The target is a hemerythrin-like domain-containing protein from Rhodoferax. Its binding site lay on helices and combined nonpolar side chains with charged and polar ones.

Target sequence: MPTPPDSSSAALIEHILNTFHEGHRRDLPALINLARQLPTTGAAPSFADELQALMLDLEAHMFKEEMRLFPMMEQGGNTLIGLLINDMEQEHARHSQHTPQMTARLAALQVPPDHQTTLNALRTGWQAFLDELAQHVAAEDNGLFLMFKTPDTDV

The starting design was a 63-residue minibinder that faced this site with its second and third helices.

Starting sequence: DEEKEELEEELEYYARQLMKLLSPAQRRYFLRFMRIYRRDIPRETLRHLVKRFRKFLEELRSQ

Modelled complex:
Amino acid sequence: MPTPPDSSSAALIEHILNTFHEGHRRDLPALINLARQLPTTGAAPSFADELQALMLDLEAHMFKEEMRLFPMMEQGGNTLIGLLINDMEQEHARHSQHTPQMTARLAALQVPPDHQTTLNALRTGWQAFLDELAQHVAAEDNGLFLMFKTPDTDV
Amino acid sequence: DEEKEELEEELEYYARQLMKLLSPAQRRYFLRFMRIYRRDIPRETLRHLVKRFRKFLEELRSQ
Repeated sequence: MPTPPDSSSAALIEHILNTFHEGHRRDLPALINLARQLPTTGAAPSFADELQALMLDLEAHMFKEEMRLFPMMEQGGNTLIGLLINDMEQEHARHSQHTPQMTARLAALQVPPDHQTTLNALRTGWQAFLDELAQHVAAEDNGLFLMFKTPDTDV
Repeated sequence: DEEKEELEEELEYYARQLMKLLSPAQRRYFLRFMRIYRRDIPRETLRHLVKRFRKFLEELRSQ
């Protein structure tokens, strides 16, 4: 029997929504705005372009959780939930595989002195976002998703 | 700006159509989602939300 919708899974979903999903939706646009203030070399994609792509990808990911996965969990799961969980875990891995190169790119970025304060704010905010994203993924992969897995759906 | 107003109207139209088809659980999560995007959505984000809602509506109607 899959874990029924109880106070522990419901509370964790509420935490994920209030802390991580809302936080990412607030914070990524702010980072994009900072990145767009920096001078560009003209080469595409810019760091701001990469942030925009990440934001849209993460938004699509969260929308799928909110509109498909979490409602399914609220109803106690079903025989298809393991497939959807696996899909979400693969998307998490993909995000984790791409963000280190973004970090390296941001660390190497050079700007004129009058843009250094903006770059510092962007670097600080990017690291804070990465920390939050790691906590978000851990809460899901190592917490919420485990409540609804069976051994025969997890190869 | 006229494009943004048109996109906001489209988003509201698709949201109303979705609400007719969503399950009770989906409705609660969808309304929470809409409250996050209450105001001042950047134009690029708004374009993507409209596309996402349209696609989701098409998926629900095909089931």

All structures here were modelled, and the effect of each substitution on binding was calculated rather than measured.

## Round 1: H48->F

The binder's H48, in helix 3, lay against target L56. With H48->F, computed binding stayed about level, and the starting design was retained. Phenylalanine reached target E59 and A60 as well as L56, but the broader contact brought no evident benefit.

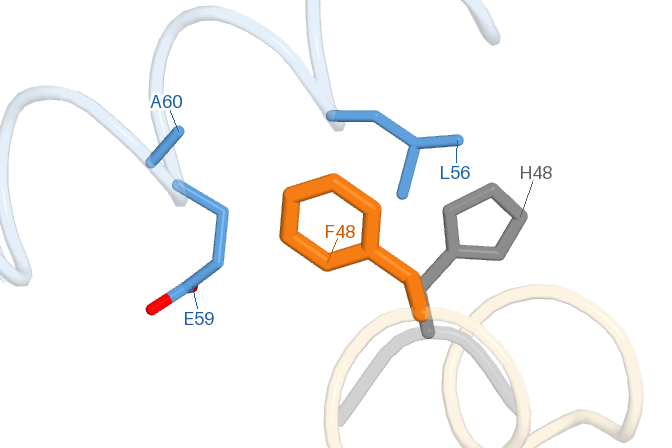
H48->F beside target L56, E59 and A60, with the old side chain gray, the new one orange and target residues blue. Throughout, dashed lines are the polar contacts of just the one model drawn; the discussion ignores those that don't recur across predictions.

## Round 2: F53->Y

F53, also in binder helix 3, rested on target F63. F53->Y was predicted to impair binding and was dropped. Tyrosine still met F63, and binder L49 gained contact with target E59, so the contacts did not explain the loss. The added hydroxyl may have been poorly accommodated in nonpolar surroundings.

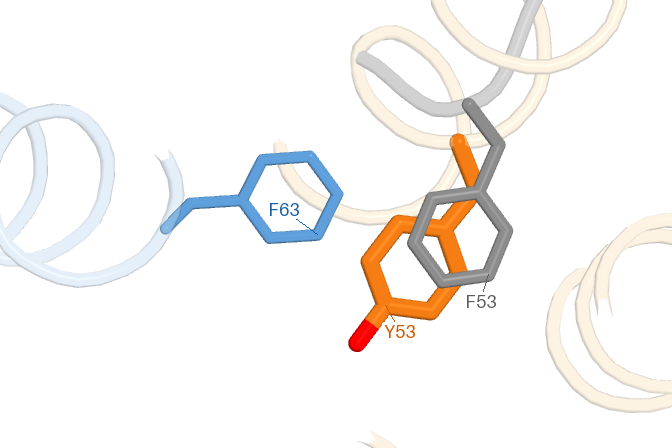
F53->Y with target F63.

## Round 3: R39->G

The binder's loop residue R39 had no consistent contact with the target. R39->G left computed binding essentially unchanged and was not kept. Glycine made no lasting contact either, and binder Y37 stopped packing against target E59 at no apparent cost.

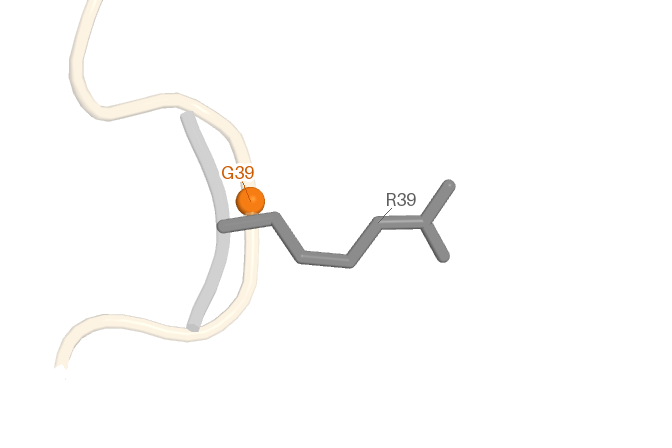
R39->G, with no target residue near enough to draw.

## Round 4: Y37->F

In binder helix 2, Y37 lay against target R25 and E59 and hydrogen-bonded to the latter. The Y37->F variant was expected to bind about as well as the starting design, which stayed in place. Phenylalanine touched only R25, suggesting that the hydroxyl and its bond to E59 were dispensable in this design.

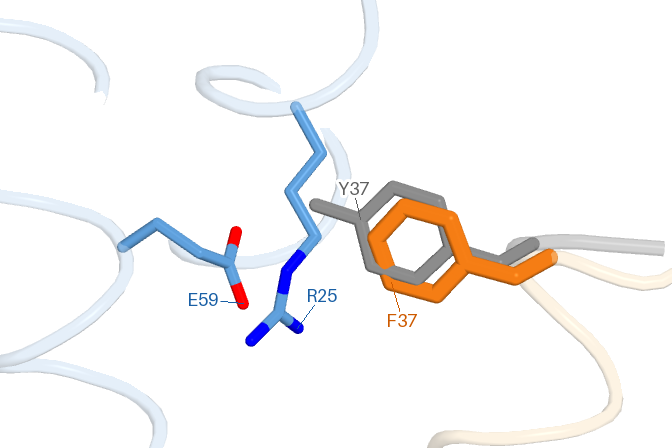
Y37->F with target R25 and E59.

## Round 5: R32->H

From helix 2, the binder's R32 formed a salt bridge with target E14, hydrogen-bonded to N18 and leaned on L17. Computed binding went down with R32->H, which was discarded. Histidine held on to L17 alone. Being shorter and mostly uncharged, it probably could not replace arginine's polar interactions, and a new contact between binder T45 and target M55 did not compensate.

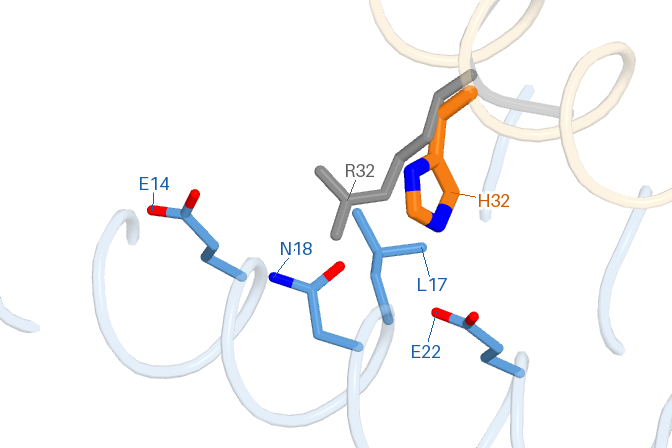
R32->H with target E14, L17, N18 and E22.

## Round 6: F33->L

F33, in binder helix 2, sat against target R25 and F63. F33->L was predicted to improve binding, and this variant became the best design so far. Leucine touched the same residues, while binder L49 came into contact with target E59. The smaller, still nonpolar side chain may have let the helices settle more comfortably on the target. The L49 contact alone was an unlikely explanation, since it had also appeared with F53->Y.

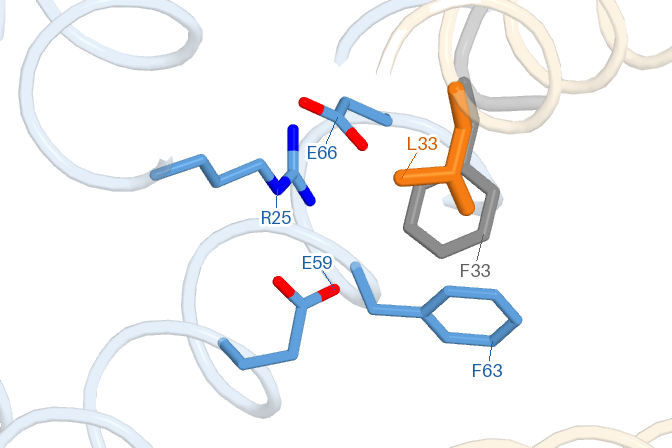
F33->L with target R25, E59, F63 and E66.

## Round 7: E44->I

In the design now carrying L33, E44 of helix 3 touched target Q52. E44->I made little difference to computed binding and was not adopted. Isoleucine also touched Q52, so this contact did not seem to need a charge. Binder Y29 lost packing against target E66 and E74, and binder Y37 lost a hydrogen bond to target R25 that the L33 design had shown.

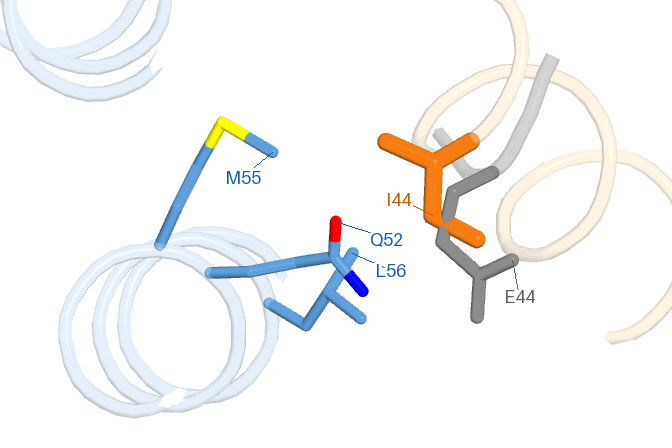
E44->I with target Q52, M55 and L56.

## Round 8: R38->A

R38, in the binder's loop, had no regular partner on the target. R38->A was predicted to preserve binding, and the best design so far was unchanged. Alanine likewise stayed clear of the target, consistent with this side chain lying outside the interface.

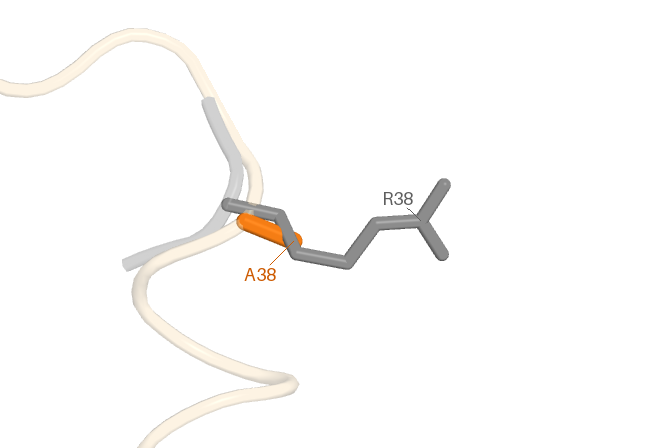
R38->A, with no target residue within drawing range.

## Round 9: Y37->N

In the best design so far, Y37 both packed against and hydrogen-bonded to target R25 and E59. Y37->N was expected to give a weaker binder and was set aside. Asparagine only grazed those residues. Given that phenylalanine had been tolerated, the likely cause was the missing bulk and reach of the ring.

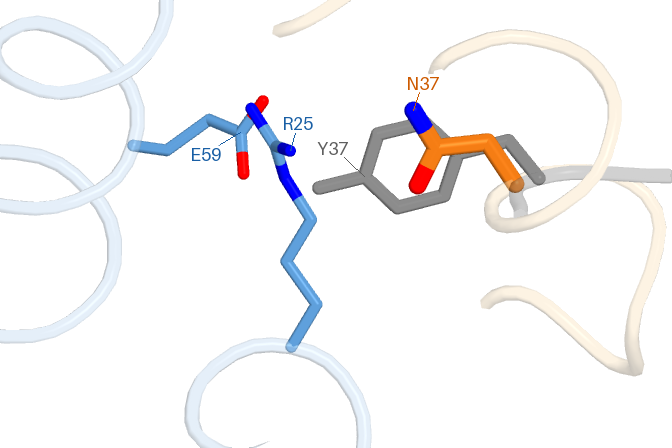
Y37->N with target R25 and E59.

## Round 10: F30->S

The binder's F30, in helix 2, rested on target M67. With F30->S, computed binding went down sharply, and the substitution was rejected. Serine still touched M67, but binder L49 lost contact with target E59. A small polar side chain presumably offered methionine much less nonpolar surface than the ring had.

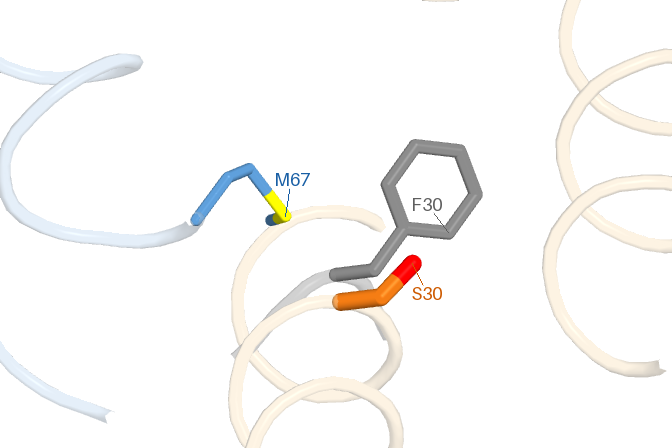
F30->S with target M67.

## Round 11: F56->L

F56, in binder helix 3, contacted target F63 and M67. Computed binding held roughly steady with F56->L, which was not carried forward. Leucine kept both contacts, suggesting that a sizeable nonpolar side chain sufficed without being aromatic. Binder H48 gained a hydrogen bond to the backbone of target L56, while binder Y37 lost its bond to target R25.

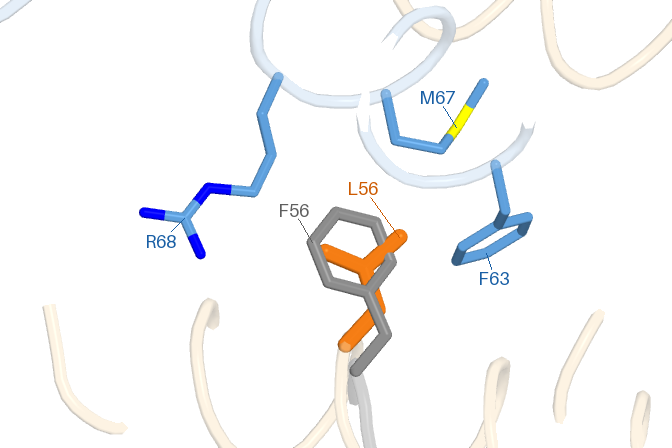
F56->L with target F63, M67 and R68.

## Round 12: Y37->E

Y37->E replaced the binder tyrosine that packed and hydrogen-bonded with target R25 and E59. It was predicted to impair binding, so tyrosine stayed. Glutamate formed a salt bridge with R25 but also put its negative charge near E59. That repulsion and the loss of the ring probably outweighed the new ion pair.

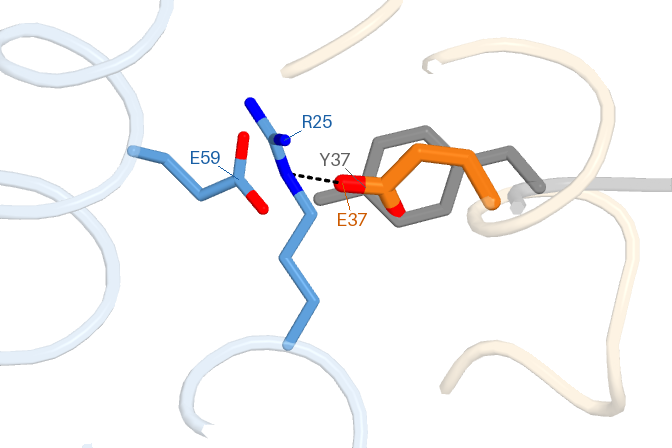
Y37->E with target R25 and E59.

## Round 13: F30->Y

F30->Y added a hydroxyl to the binder ring lying on target M67. The variant was expected to be a much weaker binder and was dropped. Contact with M67 persisted, leaving no obvious explanation in the contacts. Together with the serine result, this suggested a snug nonpolar space that suited neither a hydroxyl nor a poorly matched size.

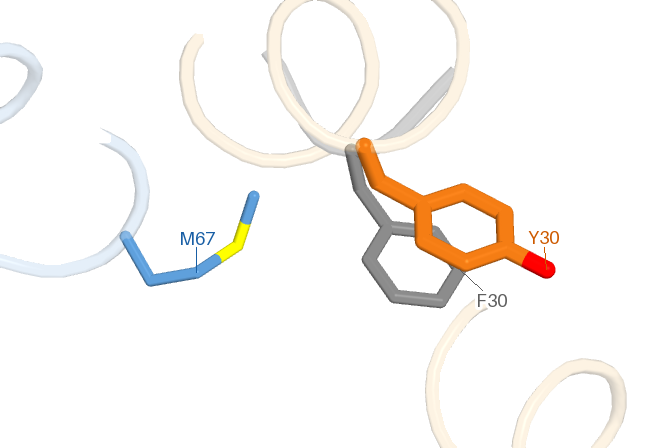
F30->Y with target M67.

## Round 14: Y37->T

Y37->T put a short, branched side chain in place of the binder tyrosine spanning target R25 and E59. Computed binding went down steeply, and the substitution was not kept. Threonine had no stable hold on the target. Binder I36 also lost target R25, and binder Y29 lost its packing on target E66 and its hydrogen bond to E74. Beyond removing the ring, threonine may have unsettled helix 2, since branching next to the backbone suits helices poorly.

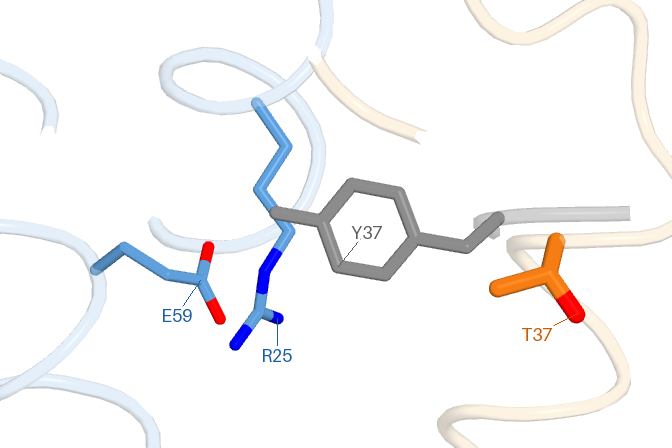
Y37->T with target R25 and E59.

## Round 15: F56->R

F56->R changed the binder phenylalanine that lay on target F63 and M67. It was predicted to impair binding severely and was discarded. Arginine kept F63 but exchanged M67 for target R68, bringing positive charges together. Binder Q26 lost its hydrogen bond to the target M67 backbone, and binder Y29 and I36 lost target E66 and E22, respectively. Since leucine had been tolerated, repulsion and lost nonpolar packing were the likely causes.

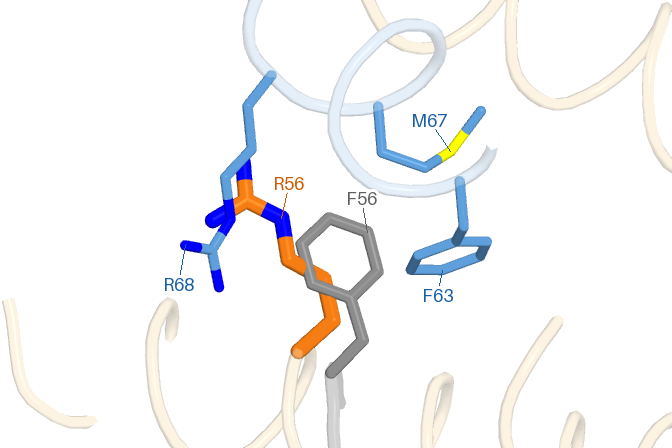
F56->R with target F63, M67 and R68.

## Round 16: R52->Q

The binder's R52, in helix 3, lay against target A60 and F63. Computed binding went up with R52->Q, which was kept. Glutamine retained F63, gave up A60 and hydrogen-bonded to target E59, while binder Y37 lost its hydrogen bond to target R25. The shorter, neutral side chain may have been better placed to engage E59 than arginine, which had formed no salt bridge there.

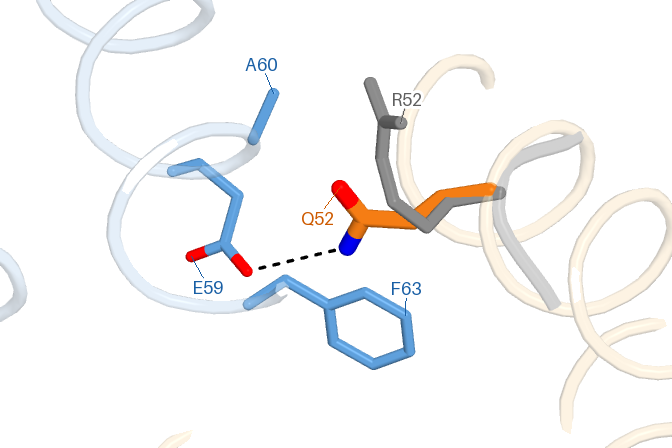
R52->Q with target E59, A60 and F63.

## The resulting design

The best design overall carried F33->L/R52->Q. It was expected to be a much stronger binder than the starting design, and its interface was predicted with confidence.

Final sequence: DEEKEELEEELEYYARQLMKLLSPAQRRYFLRLMRIYRRDIPRETLRHLVKQFRKFLEELRSQ

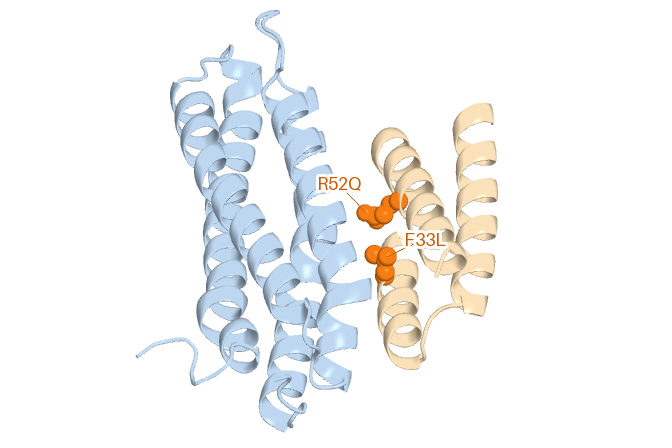
The whole final complex, with the target pale blue, the binder pale orange and the side chains that differ from the start as orange spheres.

## What the target wants from a binder

The predictions favored well-fitted nonpolar side chains over target F63 and M67. That meant phenylalanine at binder positions 30 and 53, leucine rather than phenylalanine at 33, and either of the two at 56. They disfavored serine or tyrosine at 30, tyrosine at 53, and arginine at 56, close to target R68.

Around this patch, the predictions favored an aromatic ring at binder position 37 against target R25, rather than asparagine, glutamate or threonine. They also favored arginine at 32 for target E14 and N18, and glutamine at 52 for target E59. Binder positions 38, 39, 44 and 48 tolerated the substitutions tried.

Binder Y29 spread across target I13, L17, E66, F70, P71 and E74. Binder Q26 bonded to the target M67 backbone, and binder R28 and E59 formed salt bridges with target E74 and R68, respectively. These positions were never varied, so their importance rested on the modelled contacts alone.